# A nanobody against YigI, one side chain at a time

An arginine, its long side chain ending in a positive charge, lies among glutamates and a tyrosine on the strands of YigI, a medium/long-chain acyl-CoA thioesterase from Gammaproteobacteria. These strands and a nearby loop leucine form the site for the nanobody examined here. All structures and binding outcomes below come from computational prediction, not from measurement.

Target sequence: MSKLASLGYTLCEDMQGFSAIAGPYYEKTELGVVTRALEITEQHLNPQGVVHGGVSLAMMDFVIYRAIGDELTHDKQFATIQLNTNFLAAVKLGDVVYGRGRIQRSTRSVIFAEGELYTETRSTMQGTGIWKVLGSK

Starting nanobody: EVQLVESGGGLVQAGGSLRLSCAASGFTHPVVVSGWYRQAPGKQRVVVASIDNGGTTEYPDSVKGRFTISRDNAKNTVYLQMNSLKPEDTAVYYCAKILIRGVRARFHWGQGTQVTVSS

Numbering runs sequentially along each chain and follows no antibody scheme. Each variant makes one replacement in the nanobody and is compared with the reference, meaning the best design so far.

## CDR3 and the target's strands

What does Gly102→Gln do, at a binder position that only grazes target Arg102?

Result: The variant ranks lower, and no reliable pose emerges. Glycine may allow a loop shape that is harder for glutamine to adopt.

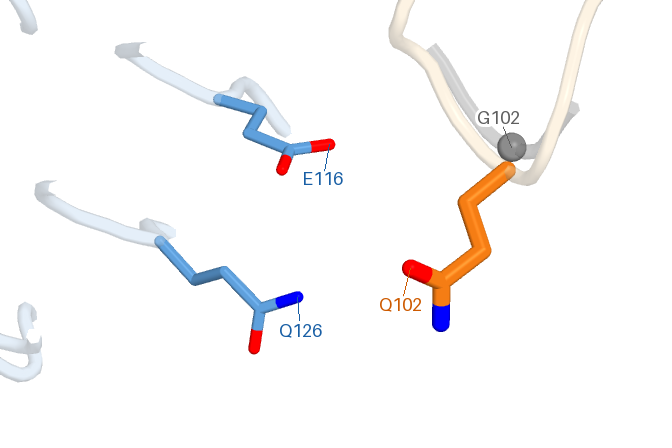
Gly102→Gln near target Glu116 and Gln126, with the old residue gray, the new one orange and target residues blue. Throughout, dashed lines are the polar contacts of just the one model drawn; some don't hold up in repeat predictions, and the text doesn't count them.

Binder Ile100 lightly touches target Arg100, so what follows from Ile100→Trp?

Result: Predicted affinity is lower. The pose is uncertain, but the broad indole ring may be hard to accommodate.

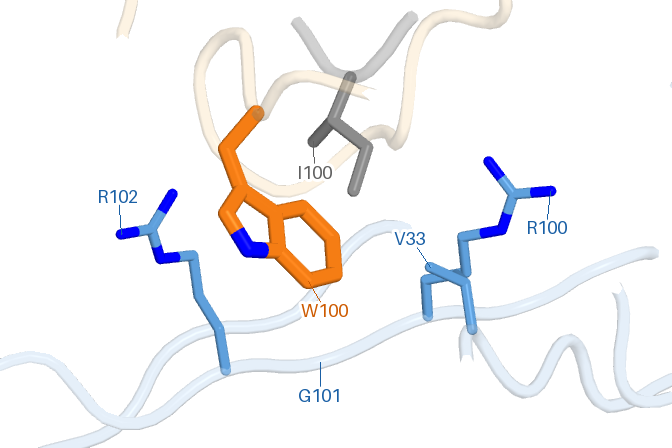
Ile100→Trp with target Val33, Arg100 and Arg102.

How does Arg104→Glu fare, where the arginine lies against target Tyr118 and hydrogen-bonds to the backbone of target Thr119?

Result: It is expected to reduce affinity and gives no dependable pose. An acid may be unwelcome near target Glu116 and Glu120.

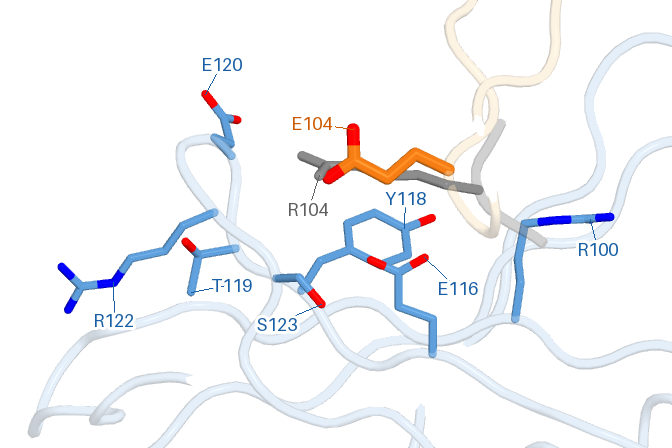
Arg104→Glu laid onto the reference pose, near target Glu116, Tyr118 and Glu120.

What about Ile100→Asp, which puts an acid where isoleucine brushes target Arg100?

Result: This variant ranks lower and cannot be placed with confidence. Since tryptophan also loses here, the loop may prefer a moderately sized nonpolar residue.

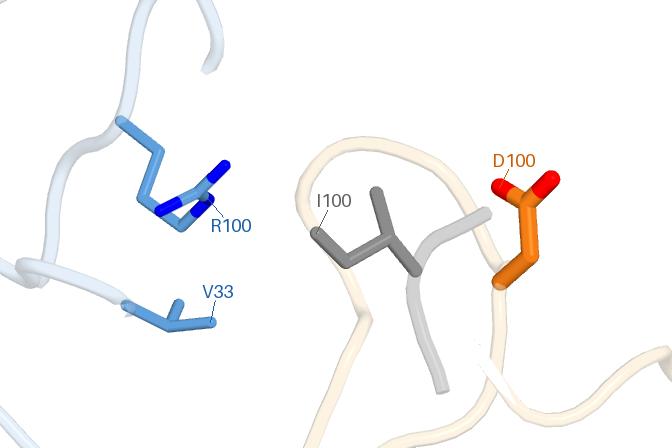
Ile100→Asp laid onto the reference pose, beside target Val33 and Arg100.

Binder Ile98 rests on target Leu31 and Val33, so what does Ile98→Lys change?

Result: Predicted affinity drops, with the pose unresolved. Burying a charge against two hydrophobic residues is probably costly.

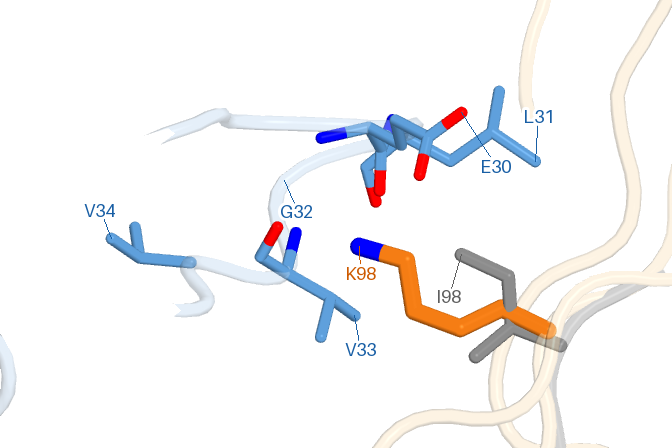
Ile98→Lys laid onto the reference pose, by target Glu30, Leu31 and Val33.

Binder Val103 makes a backbone hydrogen bond to target Arg100 and nestles against target Arg100, Arg102, Glu114, Gly115 and Glu116. What comes of Val103→Asp?

Result: The design ranks lower, with no trustworthy pose. Aspartate likely gives up nonpolar packing and is repelled by the glutamates, despite the arginines nearby.

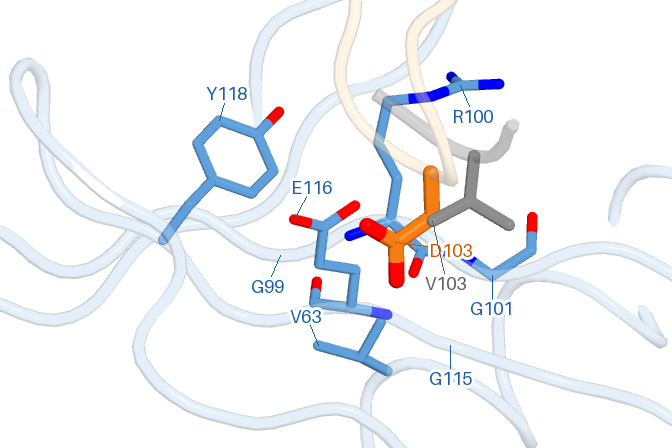
Val103→Asp laid onto the reference pose, near target Arg100, Gly115 and Glu116.

What if Arg104→Tyr puts a ring in place of the arginine that meets target Tyr118 and Thr119?

Result: Reduced affinity is expected, and the placement is unclear. Losing the hydrogen bond to the target backbone may matter in this reference.

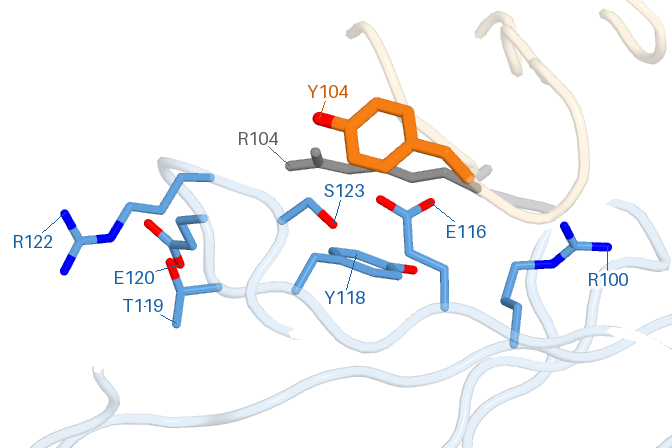
Arg104→Tyr with target Tyr118, Thr119 and Arg122.

## CDR1 beside target Leu31

Binder Gly35 scarcely reaches target Leu31, so what is the effect of Gly35→Trp?

Result: The variant ranks lower and has no convincing pose. There may be no room for so large a side chain.

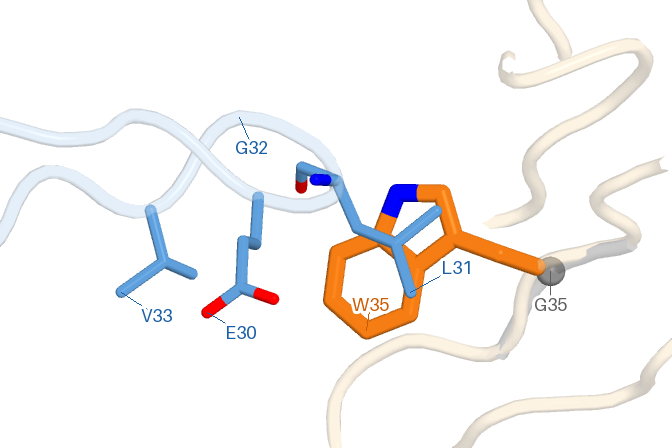
Gly35→Trp laid onto the reference pose, near target Glu30, Leu31 and Val33.

## CDR3 around target Glu116 and Tyr118

How does Arg104→Lys compare, keeping the positive charge at the contact with target Tyr118 and Thr119?

Result: Predicted affinity is lower, and the pose is unreliable. Charge alone seems insufficient, so this reference may depend on arginine's reach and hydrogen-bonding geometry.

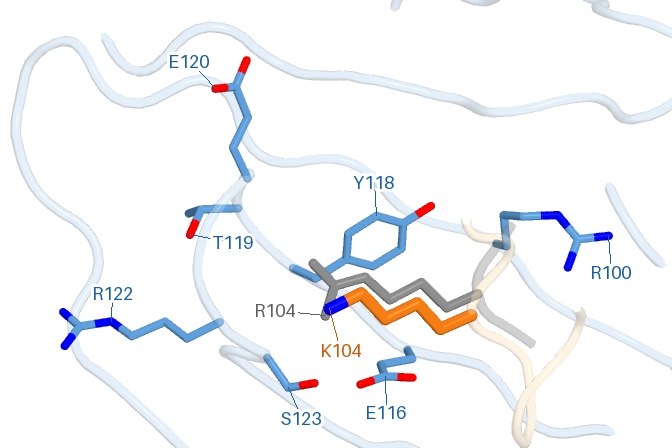
Arg104→Lys with target Glu116, Tyr118 and Thr119.

What happens with Val103→Leu, which lengthens the side chain lying across target Arg100, Arg102 and Glu114 through Glu116?

Result: It ranks far higher and becomes the reference. Leucine keeps valine's contacts, reaches target Gly101 and adds a backbone hydrogen bond to target Glu116. Elsewhere, binder Ile98 meets target Glu30, binder Arg104 meets target Arg122, and binder Ala105 gains a backbone hydrogen bond to target Tyr118. The longer nonpolar side chain probably seats the whole loop better.

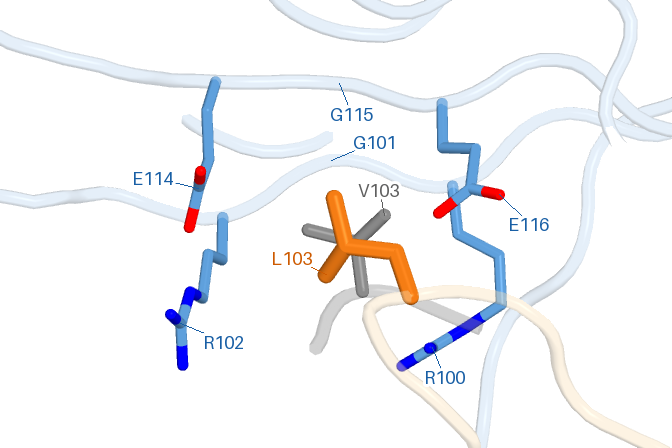
Val103→Leu among target Arg100, Gly101, Arg102 and Glu116.

With binder Arg104 now against target Glu116, Tyr118 and Arg122, what does Arg104→Ile do?

Result: Predicted affinity is about the same, and the reference stays. Isoleucine touches target Glu116, Tyr118 and Ser123. Binder Leu103 loses its hydrogen bond to target Glu116, perhaps offset as binder Ile100 reaches target Val33 and binder Arg106 engages target Thr119 and Glu120.

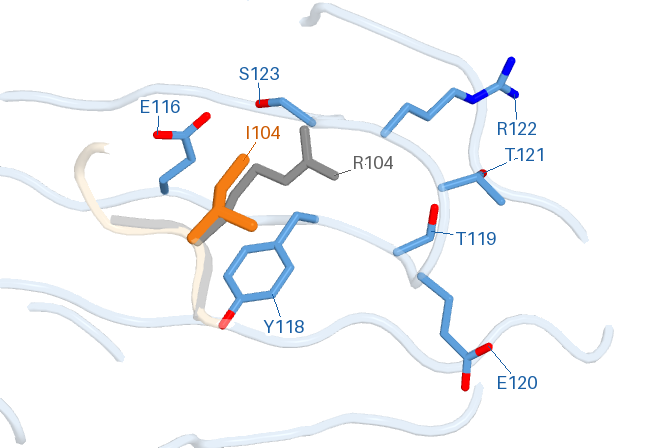
Arg104→Ile with target Glu116, Tyr118 and Ser123.

## CDR3 at target Glu30 and Leu31

Binder Phe107 leans on target Glu30 and Leu31, so how does Phe107→His fare?

Result: The two rank about level, and phenylalanine stays. Histidine lies against target Glu30 and hydrogen-bonds to it, which may balance the lost leucine contact.

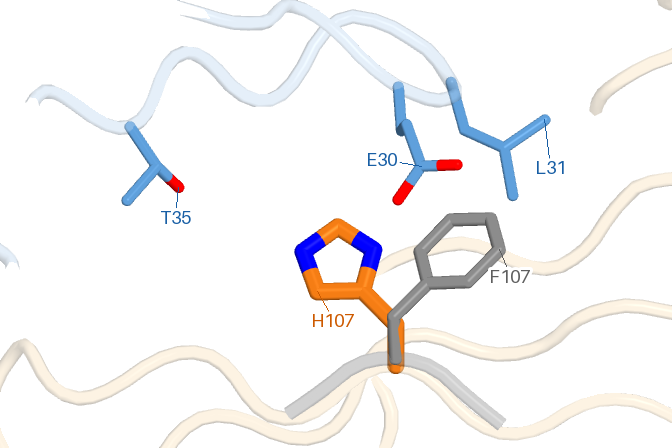
Phe107→His with target Glu30, Leu31 and Thr35.

What does Ile98→Arg bring, where isoleucine contacts target Glu30, Leu31 and Val33?

Result: It is expected to reduce affinity sharply, and no clear pose is found. As with lysine, a long charged side chain seems ill suited to this largely nonpolar patch.

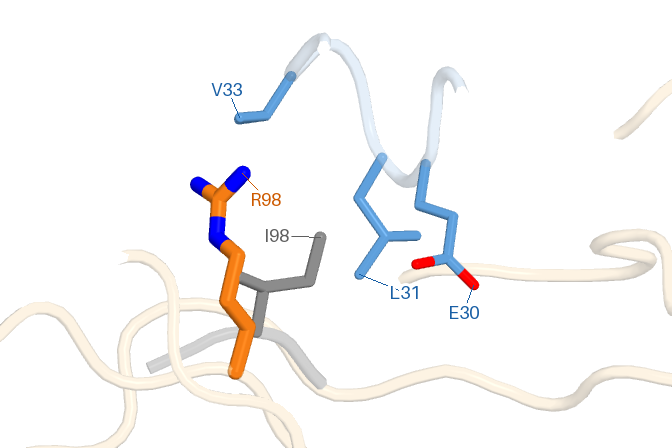
Ile98→Arg beside target Glu30, Leu31 and Val33.

And Ile98→Phe, which offers the same three target residues an aromatic ring?

Result: The variant ranks far lower, its pose uncertain. Hydrophobicity is apparently not enough, and isoleucine's compact shape probably matters too.

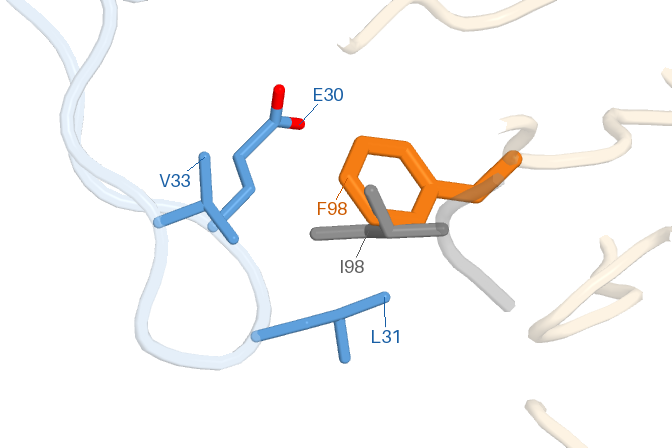
Ile98→Phe beside target Glu30, Leu31 and Val33.

## CDR3 from target Tyr118 to Glu30

What follows when Arg104→Ala trims the side chain touching target Glu116, Tyr118 and Arg122?

Result: Predicted affinity hardly moves, and arginine is retained. Alanine touches only target Tyr118, while binder Arg106 hydrogen-bonds to the backbone of target Thr119. Binder Ile98 and Leu103 lose contact with target Glu30 and Gly101, respectively. Position 104 may matter less once Leu103 is present, although different replacements were tried before and after that change.

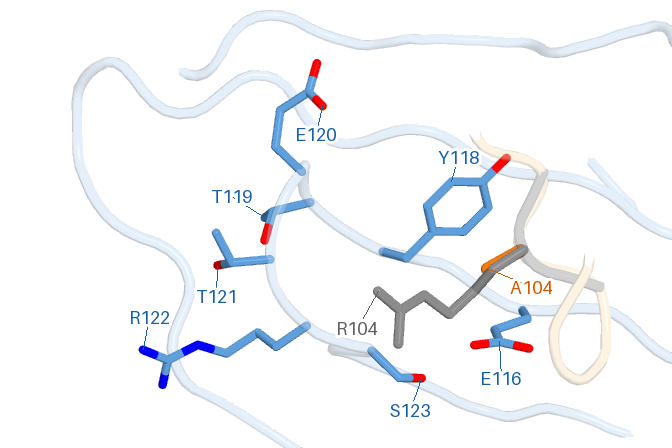
Arg104→Ala with target Glu116, Tyr118 and Arg122.

How does Phe107→Ile compare, exchanging the ring on target Glu30 and Leu31 for a branched side chain?

Result: It is expected to enhance affinity greatly and joins Leu103 in the reference. Isoleucine touches only target Glu30, so the contacts do not explain the gain. A smaller nonpolar residue may let the loop settle more easily.

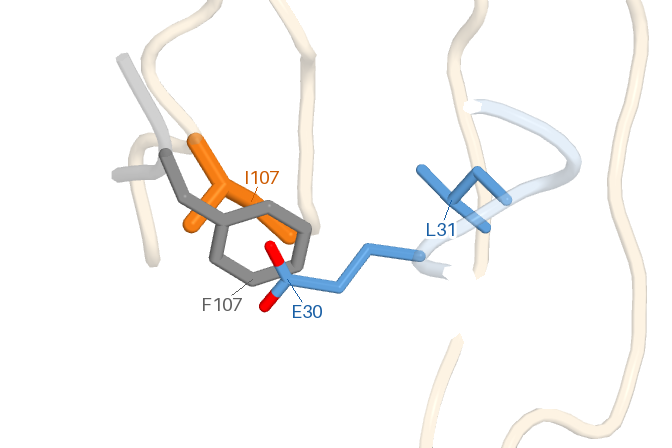
Phe107→Ile with target Glu30 and Leu31.

## CDR1 at target Leu31 and Val33

Binder Ser34 makes only glancing contact with target Leu31, so what does Ser34→Tyr do?

Result: Predicted affinity is far lower. Tyrosine still only skims that leucine, and binder Arg106 gains a hydrogen bond to the backbone of target Glu120. Neither explains the loss, which might reflect crowding within the nanobody.

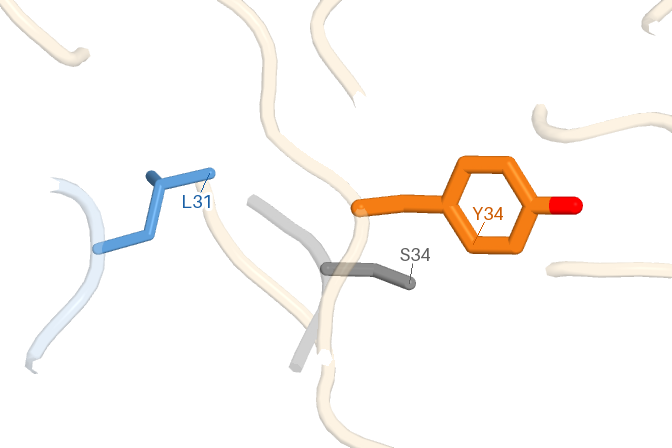
Ser34→Tyr near target Leu31.

What comes of Val32→Ile, where the binder's valine just brushes target Val33?

Result: The variant ranks higher and becomes the reference. Contact with target Val33 remains marginal, so the benefit may be indirect, perhaps through packing among the binder's loops.

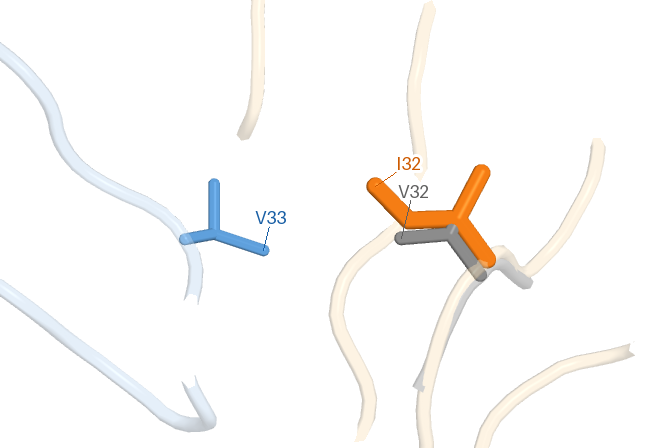
Val32→Ile near target Val33.

## The whole interface

The best design carries Val32→Ile, Val103→Leu and Phe107→Ile. It ranks far higher than the start, and its interface is predicted with confidence.

Final nanobody: EVQLVESGGGLVQAGGSLRLSCAASGFTHPVIVSGWYRQAPGKQRVVVASIDNGGTTEYPDSVKGRFTISRDNAKNTVYLQMNSLKPEDTAVYYCAKILIRGLRARIHWGQGTQVTVSS

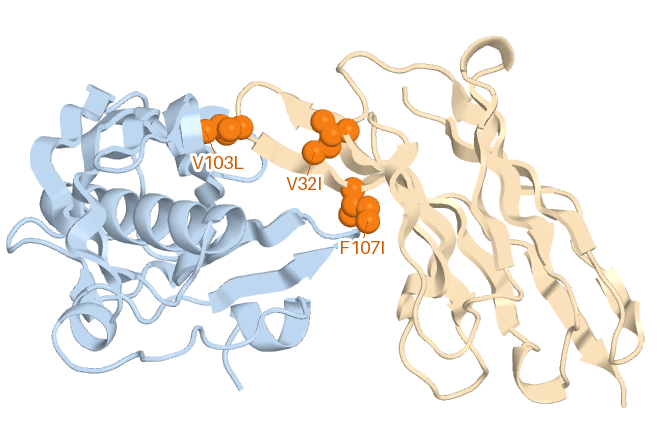
The final complex, with the target pale blue, the binder pale orange and side chains that differ from the start as orange spheres.

The predictions favor aliphatic side chains at two patches. On the target's strands, binder Leu103 outranks valine and forms backbone hydrogen bonds to target Arg100 and Glu116, while binder Ala105 adds one to target Tyr118. Binder Arg104 forms a salt bridge with target Glu116, though isoleucine and alanine are tolerated there alongside Leu103.

At the other patch, binder Val33, framework Tyr37 and Ile98 gather around target Leu31, with Tyr37 also hydrogen-bonding to its backbone. Isoleucine is the favored residue among those tried at binder positions 98, 107 and 32.

The predictions argue against charge at binder positions 98, 100 and 103 in the forms tried, even with opposite charges nearby, and against large aromatics at 34, 35, 98 and 100. In the starting design, they also favor glycine over glutamine at 102, and arginine over glutamate, tyrosine or lysine at 104.